# Interface mutations in a minibinder against 2-succinyl-6-hydroxy-2,4-cyclohexadiene-1-carboxylate synthase

The target is 2-succinyl-6-hydroxy-2,4-cyclohexadiene-1-carboxylate synthase from Actinomycetes.

Target sequence: METTATDGVRIAYETAGRGGIPLVLLHGFFGDRTTWRSAGYVDALTDFRLVLVDARGHGGSDAPHDPAAYRIERQAEDVVAVMDALGVQRAAVWGASMGGIVALHLMARHPARLLGVVAGAAHAEAVSDRASAEEEAAILRTQGVGPFVTGLERQGPLPGWMRTAMERADPHALAALTLALDERDGVLGALAATVVPSLFLAGSRDAALPAIRRSVAGTPGARLRELAGCGHFETFARADLAVPVVRPFLETWTAHR

Starting binder sequence: MTEDDLKDVKDLEGAKEFAKRIKVYYDKFYDTKENGDGDDDSEKEISKALKEIRIGAELLFKILKRFDPKDIDKDVLEFYYKVYFLLMILRI

A model of the two together, with the target as the first chain:
């Protein structure tokens, strides 16, 4: 299934599960919608109306190579466009890493479309390091994803499904995306007045944990669940750890029925 | 660490020694994060370490470009990629 964004970019998505409350799943920087299936989330969450989205630049979605196409606000609008195409007025959204940033921007810009947000390994701050972003983009354009596969594997075992997803990626689209992510605004200020419930999920060994904690502290009603011993990727890869701690939050809306 | 380090690194052994200087801050960053749980003093140490890691990463990129990747010590390349992965996740 696909919908077309206002700039002509096609966004691929699929539905899964047996029905129930809509739950949108947003993958990370190196993933696509299949990584949710491969990590075991789809099988663990069959009692929801799952909406699996390929972000622009990923999976079955169009992959422009212009950094201007990857503004984070545009990515939030893509999620709304997918919801509109499905007739979904409000959804819970669970985003992993980059997808978590998109979810936090949805909270800031489209709060009326949300039941709640799970921000996995993500924070609401602006972090810019232009020199590093340009060097990462240059590595992607000239060497592809291989260097990042190598770096990630040396931090712990990489499941074969994740290596496969990274190797399928368009490295020129990823280069454009990393430059655009570097230029994004933070939303911590906008979230200070939020009424949208949120749960932040973080690995205790995640380098982003301090920024995640600051985002939780600045967001009314936000809760934090730390996964002991998990790094940035493991917070996503360990669905057996993530789903049990997130499910009670999601069941707020199933129980309300 | 400064641009003068680029002039002082003449060979692959020099590049390896430079990577070890960055590793001091890389290890300190993770050690402080595991022991310090987000208090003000821990955040100051994290910020100082990240500043040096960012400067060092840029300089190491310039240093390693001088050499054929096949000739670069695997441990140096591995560490270099770990540093850039860290910097990427901090922006995400």
């Amino acid at each position: 299934m696909e919908t077309t964004a206002t700039d002509g970019v096609r966004i691929a998505y699929e539905t899964a599960g047996r029905g129930g409350i809509p739950l949108v799943l947003l993958h990370g920087f190196f993933g696509d919608r299949t990584t949710w299936r491969s990590a075991g989330y789809v099988d663990a969450l069959t009692d929801f109306r799952l909406v699996l989205v390929d972000a622009r630049g990923h999976g079955g979605s169009d992959a422009p190579h212009d950094p201007a196409a990857y503004r984070i606000e545009r990515q939030a609008e893509d999620v709304v466009a997918v919801m509109d195409a499905l007739g979904v007025q409000r959804a819970a959204v669970w985003g992993a890493s980059m997808g978590g940033i998109v979810a936090l921007h949805l909270m800031a810009r489209h709060p009326a479309r949300l039941l709640g947000v799970v921000a996995g390994a993500a924070h609401a701050e602006a972090v810019s390091d232009r020199a590093s972003a340009e060097e990462e983009a240059a590595i992607l354009r000239t060497q592809g994803v291989g260097p990042f596969v190598t770096g990630l594997e040396r931090q712990g075992p990489l499941p074969g499904w994740m290596r496969t997803a990274m190797e399928r990626a368009d490295p020129h689209a990823l280069a454009a995306l990393t430059l655009a992510l570097d230029e994004r605004d933070g939303v911590l200020g906008a979230l200070a007045a939020t009424v949208v419930p949120s749960l932040f999920l973080a690995g205790s060994r995640d380098a982003a944990l301090p920024a995640i904690r600051r985002s939780v502290a600045g967001t009314p009603g936000a809760r934090l669940r730390e996964l002991a011993g998990c790094g940035h990727f493991e917070t996503f890869a360990r669905a057996d750890l993530a789903v049990p701690v997130v499910r009670p939050f999601l069941e707020t809306w199933t129980a309300h029925r | 660490m400064t641009e003068d380090d680029l002039k002082d690194v003449k060979d692959l052994e020099g590049a390896k020694e430079f990577a070890k200087r960055i590793k001091v801050y890389y290890d300190k960053f993770y050690d402080t994060k595991e022991n310090g749980d987000g208090d003000d003093d821990s955040e100051k140490e994290i910020s100082k370490a990240l500043k040096e890691i960012r400067i060092g990463a840029e300089l190491l990129f310039k240093i390693l470009k001088r050499f054929d990747p096949k000739d670069i010590d695997k441990d140096v390349l591995e560490f270099y990629y770990k540093v850039y992965f860290l910097l990427m996740i901090l922006r995400i």

All structures and effects on binding are computed, not measured, and reflect how a structure prediction model judges the interface.

## The C-terminal helix

The first candidate carries L87W in binder helix 4, where leucine rests against target S132. The modelled interaction gets much weaker. Tryptophan still meets S132, but binder Y80 and R91 lose their packing on target I139 and D182, respectively, suggesting that the bulky ring displaces the helix.

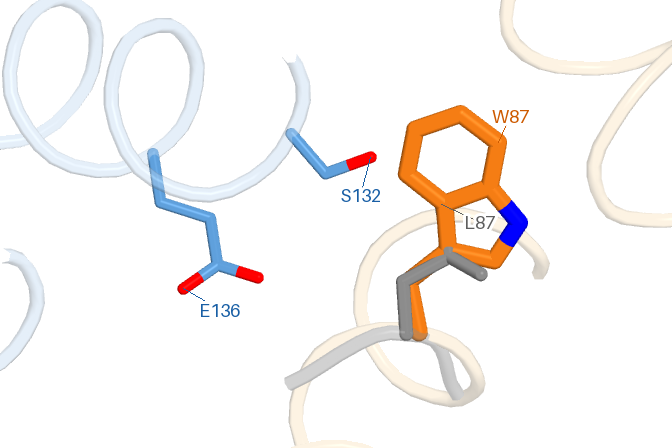
L87W beside target S132 and E136, with the old side chain gray, the new one orange and target residues blue. The close-ups each come from a single predicted structure, whose polar contacts are dashed; the text counts only contacts that most of the models share.

R91S replaces an arginine that lies against target A133 and D182 and forms a salt bridge with E136. The mutation is predicted to destabilize the complex. Serine keeps only the backbone hydrogen bond to target R184, so the missing side-chain contacts probably account for the loss.

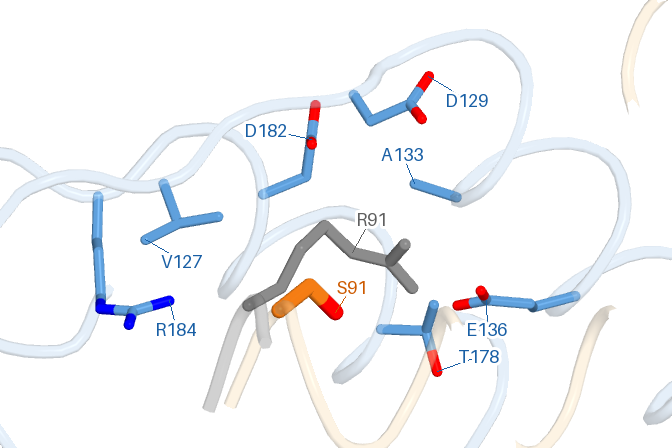
R91S with target A133, E136, D182 and R184.

L87Y puts tyrosine in place of the leucine on target S132. This candidate is predicted to bind far more weakly. It cannot be placed reliably on the target, leaving no contacts to interpret, though both mutations here suggest little room for an aromatic ring.

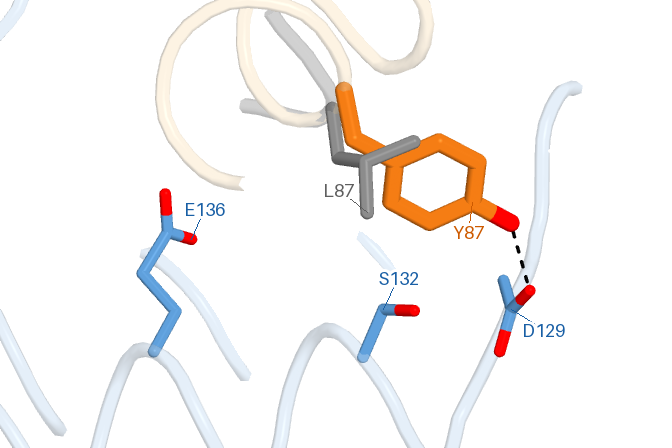
L87Y near target D129, S132 and E136.

R91D reverses the charge of the arginine paired with target E136. The modelled interaction weakens. The backbone bond to target R184 survives, but aspartate brings a negative charge close to E136, likely turning attraction into repulsion.

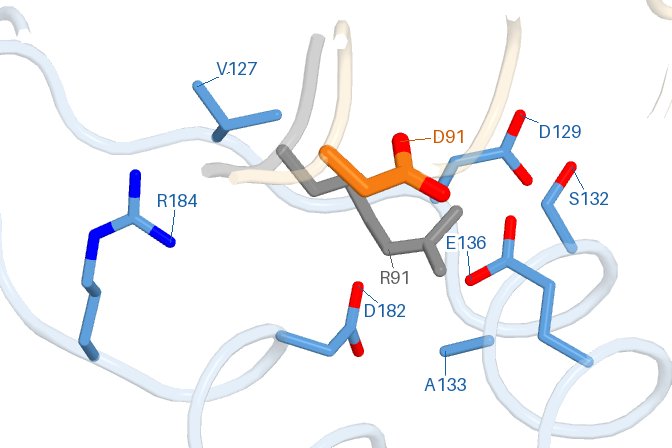
R91D among target E136, D182 and R184.

Y81M changes a helix 4 tyrosine that leans on target P147. Predicted binding is about the same. Methionine touches target I139 and F148 as well as P147, with no evident benefit, and the starting design remains the parent.

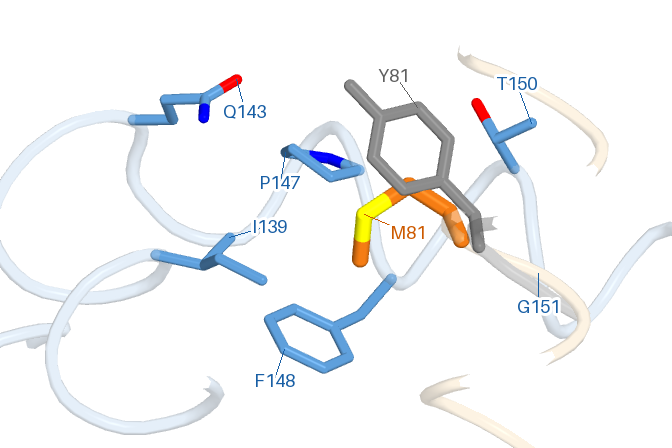
Y81M facing target I139, P147 and F148.

One turn along, F85M replaces a phenylalanine in contact with target L152. The mutation is predicted to stabilize the complex, and this candidate becomes the parent. Methionine settles against target F30, F148, G151 and L152, plausibly because a flexible chain follows this nonpolar surface better than a rigid ring. Binder R91 also gains a hydrogen bond to the backbone of target T178.

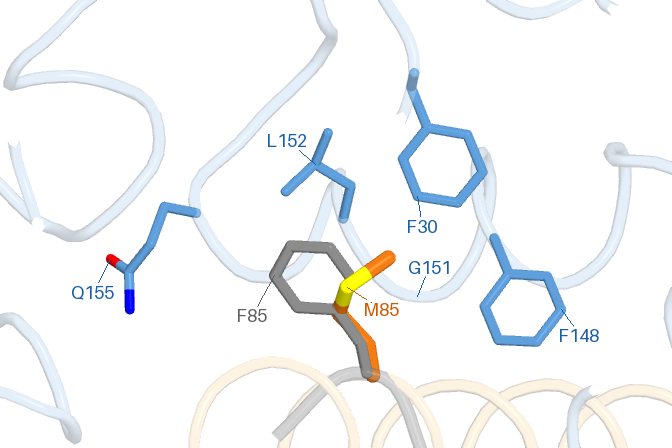
F85M with target F30, F148, G151 and L152.

## The contact faces of helices 3 and 4

F61T exchanges a helix 3 phenylalanine, which sits against target E135, for a small polar residue. The modelled interaction gets much stronger, and the mutation joins F85M in the parent. Threonine still touches E135, while an unfavorable approach of binder E58 to that acid disappears. Binder Y30 gains contact with target A207 and binder K33 bonds to the backbone of target S204, although binder Y84 loses its hydrogen bond to E135. Removing a large hydrophobic ring from beside a carboxylate may let the whole binder seat better.

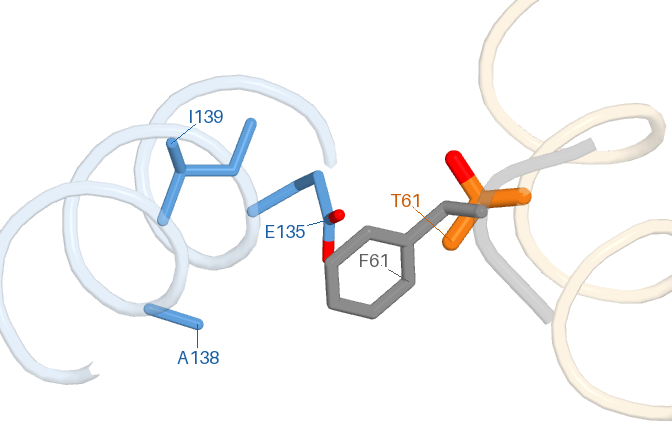
F61T beside target E135, A138 and I139.

M85L alters the methionine that now contacts target F148, G151, L152 and F233. The complex is predicted to be about as stable as before, so methionine stays. Leucine keeps these partners except F233, suggesting that either aliphatic side chain suits the patch.

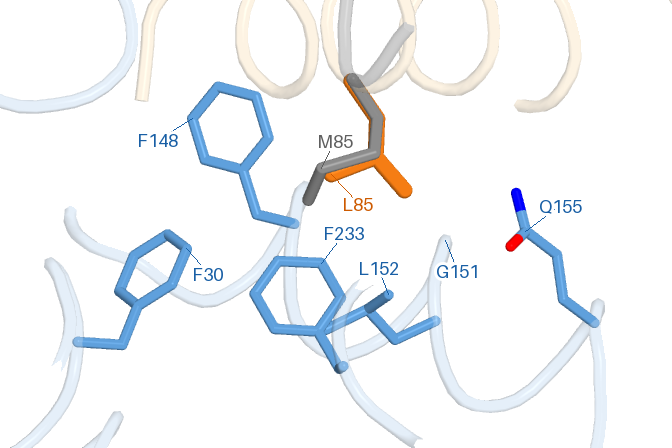
M85L with target F148, G151, L152 and F233.

## Helix 2 and the start of helix 3

In helix 2, Y30M removes a ring that lies against target R154 and A207. The modelled interaction is essentially unchanged. Methionine only grazes target R205, which suggests that the ring's contacts contribute little or are offset by shifts nearby.

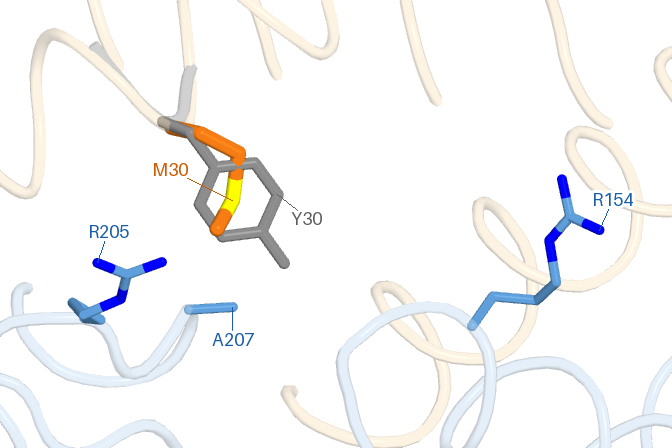
Y30M near target R154, R205 and A207.

Y30F takes only the hydroxyl from the same tyrosine beside target R154 and A207. Predicted binding again matches the parent's. Phenylalanine preserves both contacts, so the hydroxyl appears dispensable.

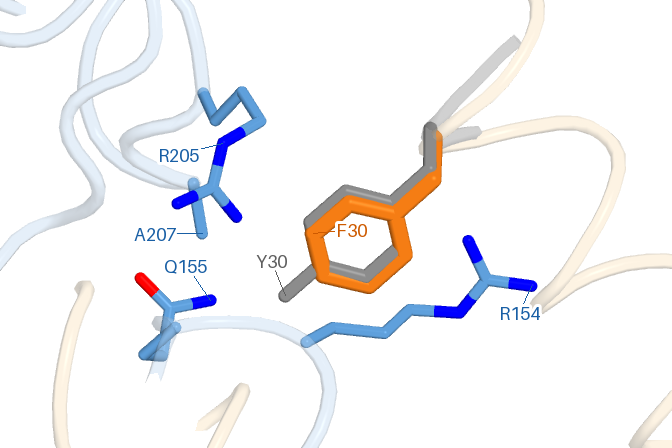
Y30F with target R154, Q155 and A207.

I46E introduces a charge in helix 3, where isoleucine meets target P210. It has no clear effect on predicted stability. Glutamate scarcely reaches the proline, but binder E43 gains a salt bridge with target R213, which may compensate.

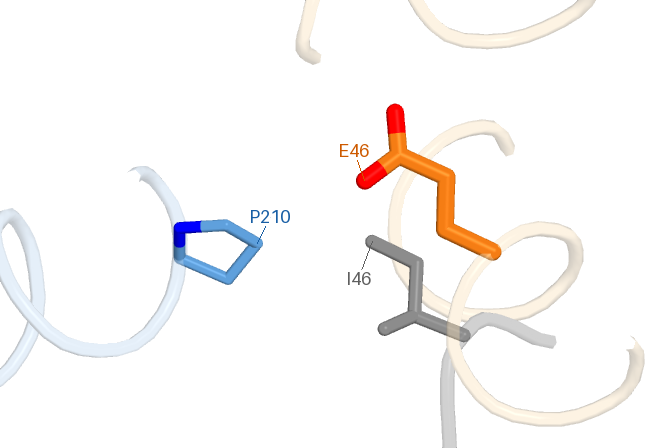
I46E opposite target P210.

E34W enlarges a helix 2 residue that only brushes target R154, S204 and R205. The candidate is predicted to bind about as tightly as the parent, which is retained. W34 lies on target P210 and R213 and makes a backbone hydrogen bond with R213. Binder K33, however, loses its bonds to the backbone of target S204 and D206, so one set of contacts seems to be traded for another.

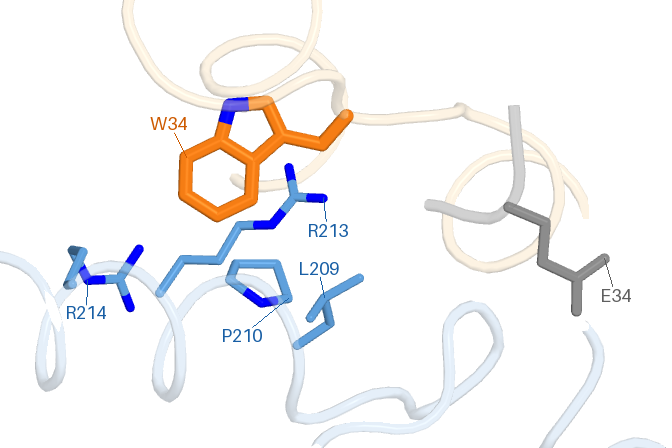
E34W near target P210 and R213, with the old binder superimposed on the new pose.

## Helix 4 and the loop after helix 2

M85H places histidine where methionine meets target F148, G151, L152 and F233. Weaker binding is predicted. Histidine touches F148, G151 and L152, just as the tolerated leucine does, so the likely cause is a polar, rigid ring in nonpolar surroundings.

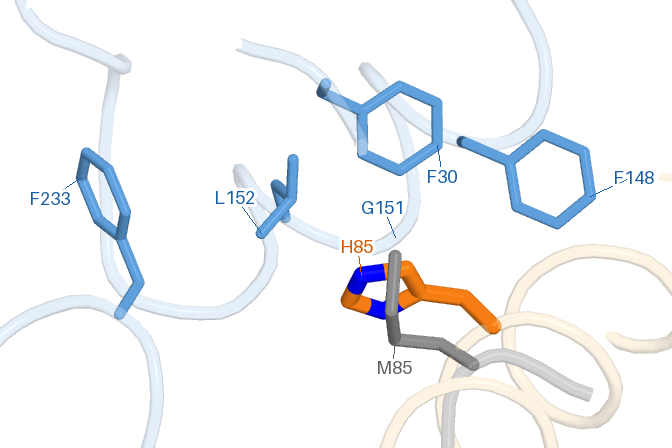
M85H among target F148, G151, L152 and F233.

G36Y adds a side chain to a loop glycine at the fringe of target R213. The modelled interaction holds steady, and the mutation is not kept. Tyrosine reaches target P210 and R213, but as with E34W, covering this patch appears to add little.

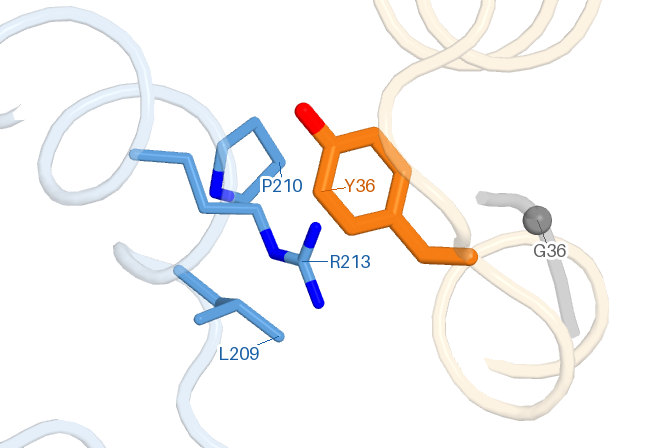
G36Y beside target L209, P210 and R213.

R91A truncates an arginine that, in this parent, forms salt bridges with target E136 and D182, hydrogen-bonds to S132 and lies along A133, T178 and L181. The change is predicted to destabilize the complex. Only the backbone bond to target R184 remains, supporting the inference that arginine's reach and charge matter here.

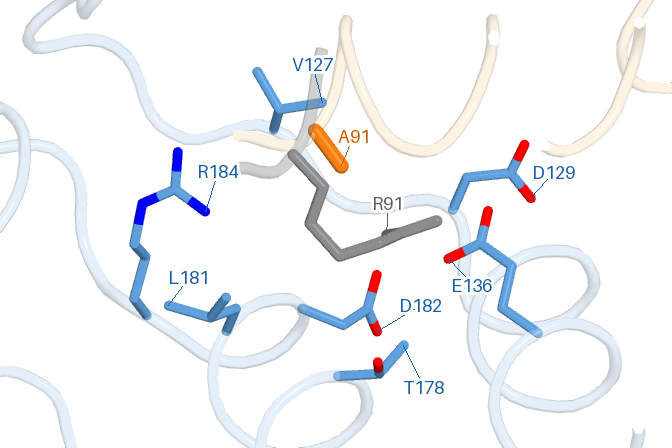
R91A with target E136, T178, L181, D182 and R184.

Y80F removes the hydroxyl from a helix 4 tyrosine that touches and hydrogen-bonds to target E135. Predicted binding stays level, and tyrosine is retained. Phenylalanine merely skims target E135 and I139, so that hydrogen bond seems to be worth little.

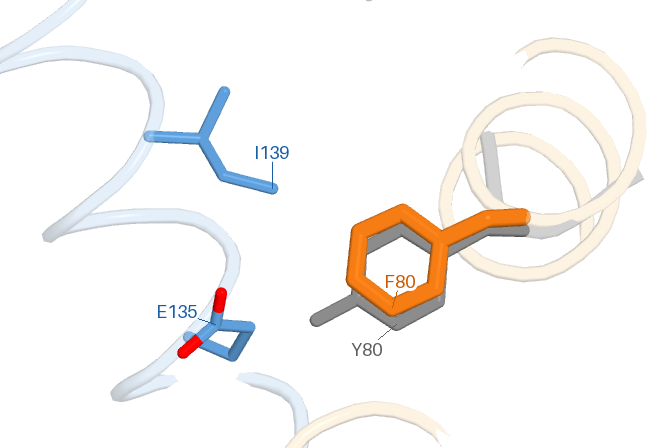
Y80F near target E135 and I139.

## The interface as a whole

The best design carries F61T and F85M and is predicted to bind far more tightly than the starting binder, with a confidently modelled interface.

Final binder sequence: MTEDDLKDVKDLEGAKEFAKRIKVYYDKFYDTKENGDGDDDSEKEISKALKEIRIGAELLTKILKRFDPKDIDKDVLEFYYKVYMLLMILRI

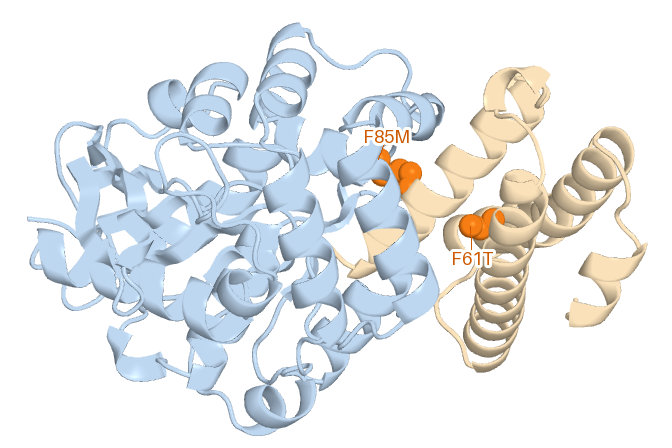
The final complex, with the target pale blue, the binder pale orange and the side chains of T61 and M85 as orange spheres.

The predictions favor a binder anchored by the end of helix 4. Position 91 does best as arginine, reaching target E136 and D182, and position 85 as methionine or leucine, against the nonpolar patch around target F148 and L152. Leucine is preferred at position 87, beside target S132, and in helix 3 a small polar threonine is strongly favored over phenylalanine at position 61, beside target E135. Binder M88, I89 and I92 add contacts with the target's aromatic residues, but their importance is untested.

The models disfavor large rings at binder positions 61 and 87, phenylalanine or histidine at 85, and short or acidic side chains at 91. Positions 30, 34, 36, 46, 80 and 81 tolerate the mutations tried, and extra packing among them brings no predicted gain.